Designing a nanobody against Gar1

The starting design is a nanobody modelled against Gar1, an H/ACA RNA-protein complex protein from Thermoprotei. All structures and binding outcomes here come from computer prediction, and none has been measured experimentally. Residues are numbered sequentially along each chain, without an antibody numbering scheme.

Target: MEINNSILLFHTPGTFVEPLGKVLHVSKSGRLIIKAYTKPPPVNTIVFDENLDEIGFVYDVMGPVSSPYISVQVEKSKIKLENLVGRVVFIKLKKFKRRRRTHGR

Starting nanobody: QVQLVESGGGLAQAGGSLRLSCAASGRTEIIAVTAWFRQPPGKEREFVAAGARVKGGTYYADSVKGRFTISRDNAKNTVYLQMNSLKPEDTAVYYCAAKSYVGGLEPSEFAYWGQGTQVTVSS

Co-folded model of the target and the binder:
Amino acid sequence: MEINNSILLFHTPGTFVEPLGKVLHVSKSGRLIIKAYTKPPPVNTIVFDENLDEIGFVYDVMGPVSSPYISVQVEKSKIKLENLVGRVVFIKLKKFKRRRRTHGR
Amino acid sequence: QVQLVESGGGLAQAGGSLRLSCAASGRTEIIAVTAWFRQPPGKEREFVAAGARVKGGTYYADSVKGRFTISRDNAKNTVYLQMNSLKPEDTAVYYCAAKSYVGGLEPSEFAYWGQGTQVTVSS
């Protein structure tokens, strides 16, 4: 049975995403260096590729406030990291961001 | 910040085809969704089709499924609406709209709008 992903993508708030930025290069330590399009999200924010597959998390935020850069620690990727260069990566929209099931606090 | 310009509208016969273009300029990198809306004569604006910047991110109104196709040329920052098997009921002003997140398709969610292009389909 096919699930209509297009309906879920546009009508289910928990699936809403926004572009974080474009991948500029892969660092020596194997992290993605992203030119952020908007205000950077917090460290540890989960990052998705263009297939909406989770690939890692925001490791660090760098550069001037007016032109921020983001380092992403990759944990898994179906796409070779070199092939992500030039592509856009995504985060969940803050209002609809899914929370990890941790029980702190 | 983002400007949208539609083109490609005009007069078509029933059963014919037209291709609309929505050219984006300015801060186009922030666009996550581009959508087409239309306003038929004397009616309210209605959703036609949307394309998101993610895989499988297309969605169509039931009235146009199978006849209209949305597509994108990222190098040209242009979104297209291929309209086949046109009907007189497709007569409307077509608007291109864009927003910076993948989410709902209500007109109020779209921050950027083109001027509209007239499509007229005669029998």
């Amino acid at each position: 049975m096919e699930i209509n992903n297009s309906i879920l993508l546009f009508h289910t708030p928990g699936t809403f995403v926004e572009p974080l930025g474009k991948v500029l290069h892969v660092s020596k330590s194997g992290r993605l260096i992203i030119k952020a399009y908007t205000k950077p999200p917090p460290v540890n924010t989960i990052v998705f590729d263009e297939n909406l597959d989770e690939i890692g998390f925001v490791y660090d935020v760098m550069g001037p406030v007016s032109s921020p850069y983001i380092s992403v620690q990759v944990e898994k990727s179906k796409i070779k990291l070199e092939n992500l260069v030039g592509r856009v990566v995504f985060i969940k929209l803050k209002k609809f961001k899914r929370r990890r099931r941790t029980h702190g606090r | 910040q983002v400007q949208l310009v539609e083109s490609g509208g005009g007069l078509a016969q029933a059963g014919g085809s037209l291709r609309l273009s929505c050219a984006a300029s300015g801060r186009t990198e922030i666009i996550a969704v581009t959508a087409w809306f239309r306003q038929p004569p004397g009616k309210e604006r209605e959703f036609v089709a949307a394309g998101a910047r993610v895989k499988g991110g297309t969605y169509y109104a039931d009235s146009v499924k199978g006849r209209f196709t949305i597509s994108r040329d990222n190098a040209k920052n242009t979104v297209y609406l291929q309209m086949n098997s046109l009907k007189p009921e497709d007569t409307a002003v077509y608007y291109c709209a864009a927003k910076s997140y993948v989410g709902g398709l209500e007109p109020s969610e779209f921050a950027y709008w083109g001027q509209g292009t007239q499509v007229t389909v005669s029998s």

The nanobody's V33, A50, A52, Y59 and L105 gather around F10, on a short target helix. In CDR2, R53 and V54 meet target F90, with V54 also reaching L9 and L52. The backbones of binder G56 and T58 hydrogen-bond to target S6. CDR1 meets target Y37 and P19, while in CDR3, Y101 rests against target E18 and L93, with V102 beside V17. Each step tests a mutation on the working design, the best one so far.

Step 1 is V102M. This valine contacts target L9 and V17 and shares a backbone hydrogen bond with V17. The mutation is expected to reduce affinity sharply, and the model cannot place the nanobody reliably. A short, branched side chain may suit a spot where the backbones come so close, leaving little room for methionine.

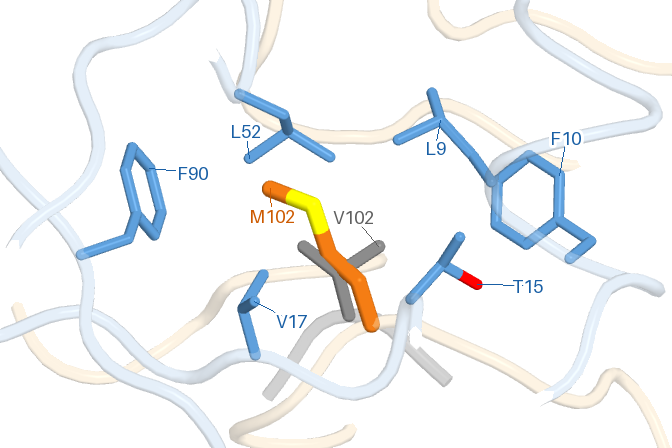
V102M with target L9, F10, V17 and F90, showing the old side chain in gray, the new one in orange and target residues in blue. Throughout, dashed lines are the polar contacts of just the one model drawn; a bond that most other predictions lack is treated as absent in the text.

Step 2, A52M, replaces a CDR2 alanine lying against target F10. It underperforms badly in silico, again with no dependable binding arrangement. The ring is already surrounded by binder residues, so there is probably space for little more than a methyl group.

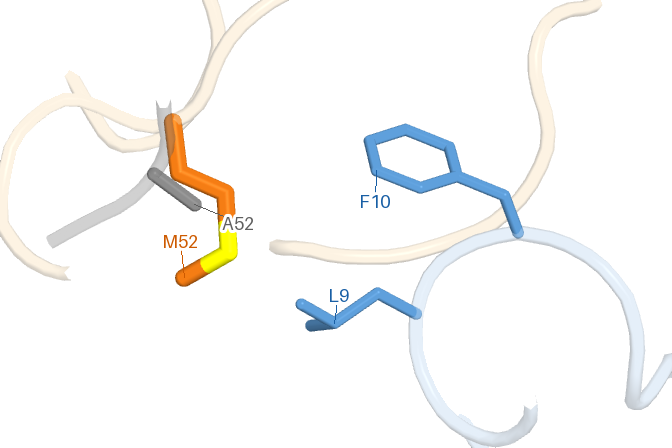
A52M beside target L9 and F10.

In step 3, R53L changes the arginine that leans on target F90. The complex is predicted to be destabilized. Leucine still meets F90, and binder Y101 gains contact with target F16, so the contacts do not explain the decline.

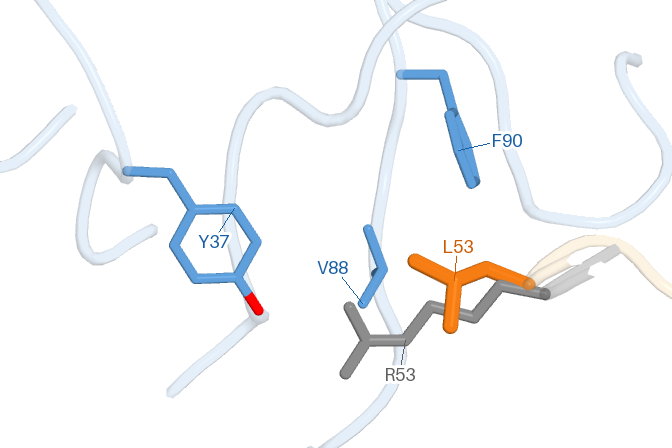
R53L with target Y37, V88 and F90.

Step 4 makes S100A in CDR3, where serine only grazes target E18 and P19. Predicted affinity is essentially unchanged. Alanine is just as peripheral, suggesting that the hydroxyl contributes little. The working design is still the starting one.

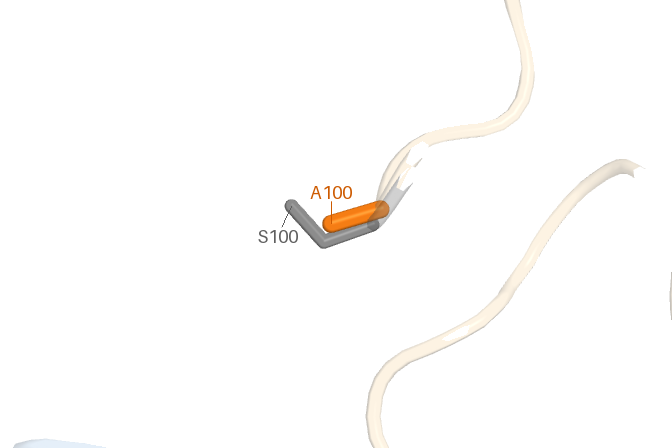
S100A, with no target residue near enough to draw.

Step 5 tries E29I, at a CDR1 glutamate resting against target Y37. A large loss of affinity is expected, and no trustworthy pose emerges. Glutamate may offer both a flexible stem to lie along the ring and a charged tip suited to solvent, a combination isoleucine lacks.

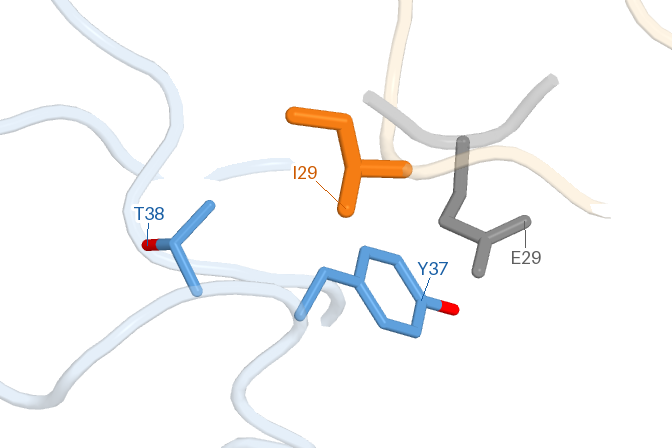
E29I near target Y37 and T38.

Next door, step 6 applies I30L to a residue that brushes target P19 and Y37. The variant performs about the same in silico and is not kept. Leucine adds a faint touch on target T38, but neither isomer appears closely engaged.

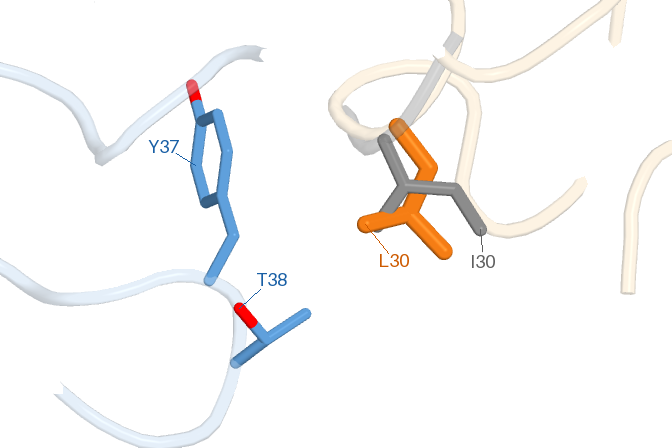
I30L near target Y37 and T38.

Step 7 returns to the serine at the fringe of target E18 and P19 with S100I. This is expected to reduce affinity. Isoleucine gets no closer, and the hydrogen bond from binder G56 to target S6 disappears. The bulky branched residue may disturb CDR3, though the link to that CDR2 bond is unclear.

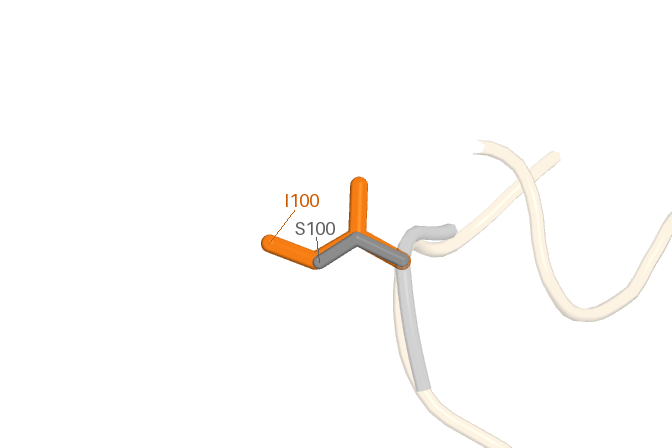
S100I, with no target residue in drawing range.

Step 8 is K55R, at a CDR2 lysine that contacts target N51 and bonds backbone to backbone with E50. Predicted stability holds level, and lysine stays. Arginine keeps the backbone bond but loses N51, while binder G56 and Y59 let go of target S6. Those lost contacts seem to cost little.

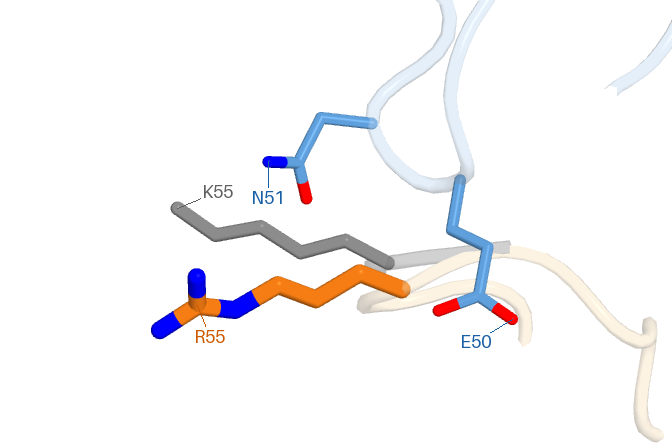
K55R alongside target E50 and N51.

Step 9 revisits the arginine on target F90 with R53I. The mutation is predicted to stabilize the complex and joins the working design. Isoleucine reaches target P19 as well as F90, although binder G56 loses its bond to target S6. Since leucine fared worse, greasiness alone is not the explanation. Branching near the backbone probably lets isoleucine span both rings.

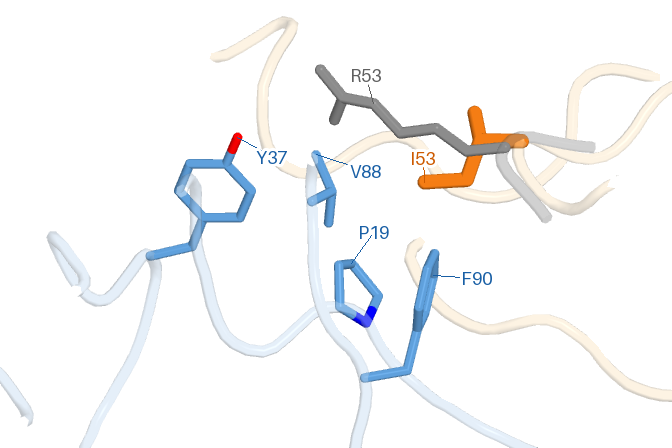
R53I among target P19, Y37, V88 and F90.

Step 10 introduces G104L at a CDR3 glycine in glancing contact with target F10 and F16. It underperforms the working design in silico. Leucine engages target L8 and F16, but the nanobody shifts. Binder Y59, Y101 and V102 gain target L9, F16 and F10 respectively, while V33 and A52 leave F10 and T58 loses its bond to S6. The new contacts apparently do not repay the disrupted seating around the helix.

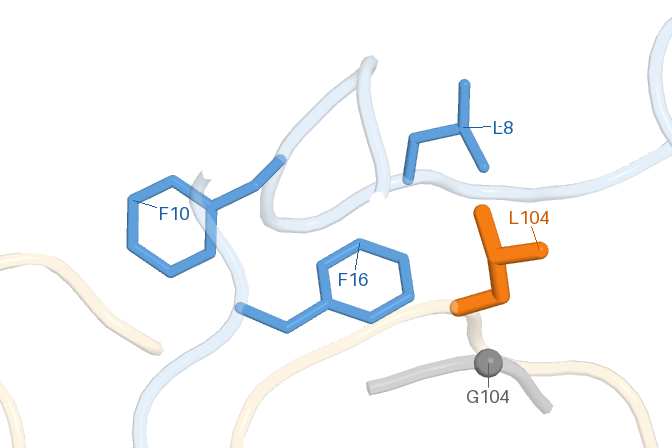
G104L with target L8, F10 and F16.

In step 11, Y59F removes the hydroxyl from a CDR2 tyrosine spread across target S6, I7, F10 and H11. No appreciable change in affinity is expected, and the mutation is set aside. Phenylalanine retains all of these but I7, so the hydroxyl looks dispensable.

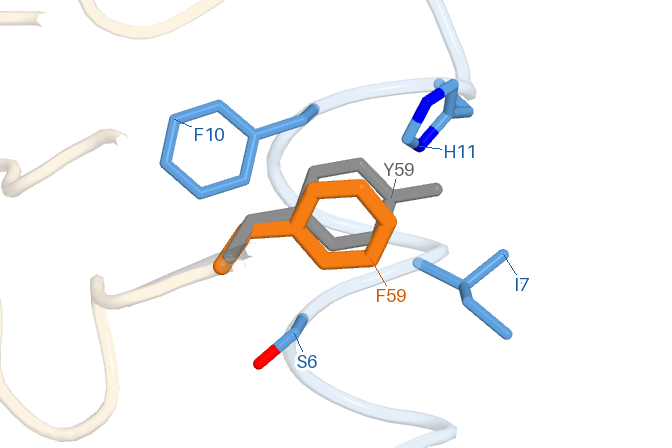
Y59F against target S6, I7, F10 and H11.

Step 12 replaces that same helix-facing tyrosine through Y59L. The variant outperforms the working design in silico, and L59 is carried forward with I53. Leucine contacts only target F10. A smaller nonpolar side chain may sit more comfortably there than either aromatic ring, though the contacts alone do not account for the gain.

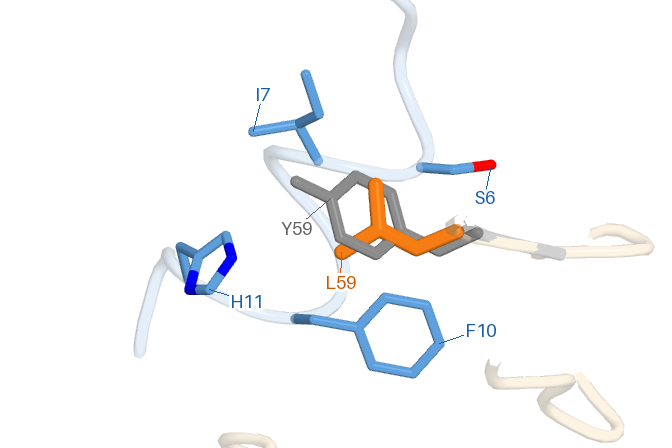
Y59L against target S6, I7, F10 and H11.

Step 13, S100E, puts a negative charge on the serine that skims target E18 and P19. The complex is predicted to be about as stable as before, so serine remains. Glutamate also stays at the margin, perhaps pointing into solvent and avoiding repulsion from target E18.

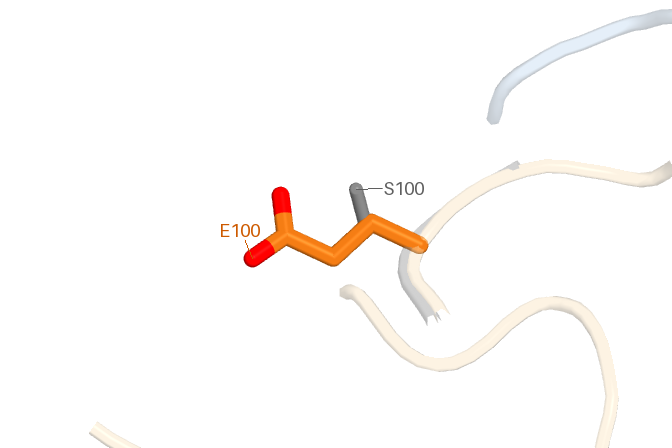
S100E, with no target residue close enough to show.

Step 14 tests G103V, at a CDR3 glycine lightly touching target F10 and F16. It is predicted to destabilize the complex severely, leaving the binding mode uncertain. The loop may need glycine's backbone freedom here, or simply lack room for a side chain.

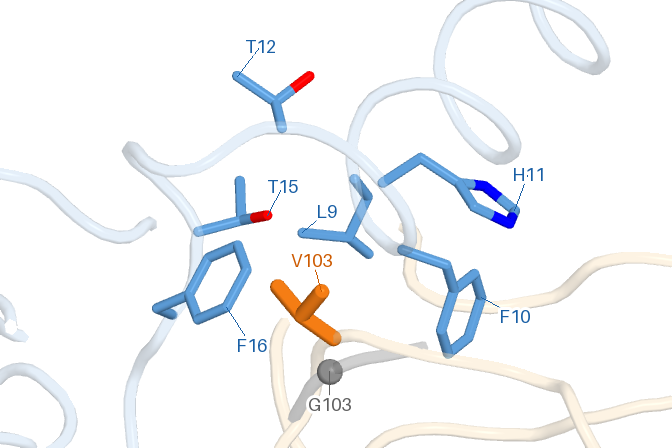
G103V amid target L9, F10, H11, T12, T15 and F16.

Step 15 is G104P, on the neighboring glycine that also skirts target F10 and F16. This mutation is expected to enhance affinity and enters the working design. Proline settles against F16, and binder V102 gains F10. Its compact ring plausibly fills the space and steadies the loop without the displacement seen with leucine.

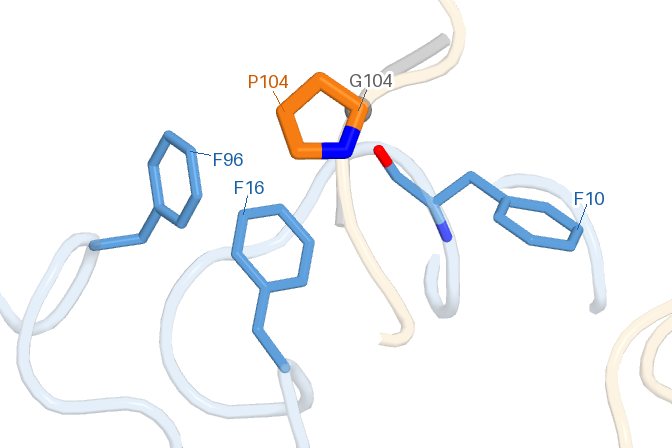
G104P with target F10, F16 and F96.

Step 16 makes G103R, again replacing the glycine at the edge of target F10 and F16. The variant falls far behind in silico, with no credible placement on the target. Long, charged arginine thus fares like short, nonpolar valine, which suggests a need for glycine itself.

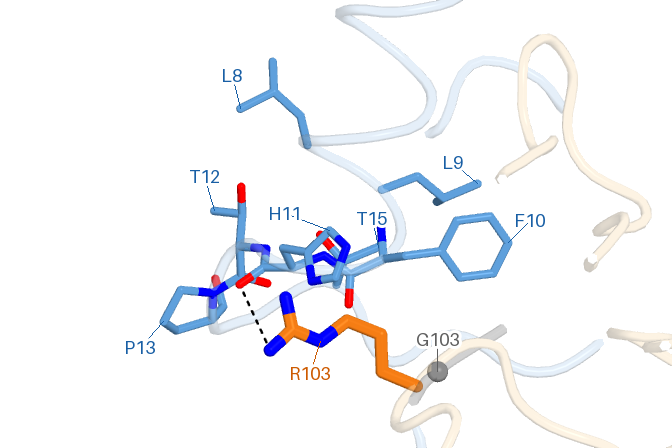
G103R amid target L8, L9, F10, H11, T12, P13 and T15.

The best design overall carries R53I, Y59L and G104P. It far outperforms the starting nanobody in silico, and its interface is predicted with confidence.

Final nanobody: QVQLVESGGGLAQAGGSLRLSCAASGRTEIIAVTAWFRQPPGKEREFVAAGAIVKGGTLYADSVKGRFTISRDNAKNTVYLQMNSLKPEDTAVYYCAAKSYVGPLEPSEFAYWGQGTQVTVSS

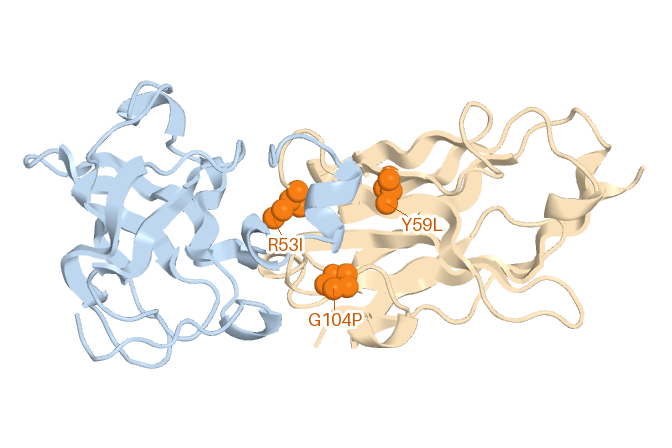
The final complex, with the target pale blue, the nanobody pale orange and side chains that differ from the start as orange spheres.

The predictions favor a close, mostly nonpolar fit around target F10, supplied by binder V33, A52, L59, V102 and L105. They favor isoleucine at binder position 53 to span target P19 and F90, and proline at 104 against target F16. Binder V54 and Y101 remain in contact, though untested, as do the hydrogen bonds from R27, K55, T58 and V102 to target Y37, E50, S6 and V17 respectively.

The modelled results argue for keeping the binder's A52 small, V102 compact and G103 as glycine, and for leaving E29 beside target Y37. Positions 30, 55 and 100 tolerate the conservative changes tried, and 100 accepts glutamate too, but none improves. Avoid methionine at 52 or 102, leucine at 53 or 104, and isoleucine at 29 or 100. On this surface, the predictions reward a side chain's shape more than added bulk or extra contacts.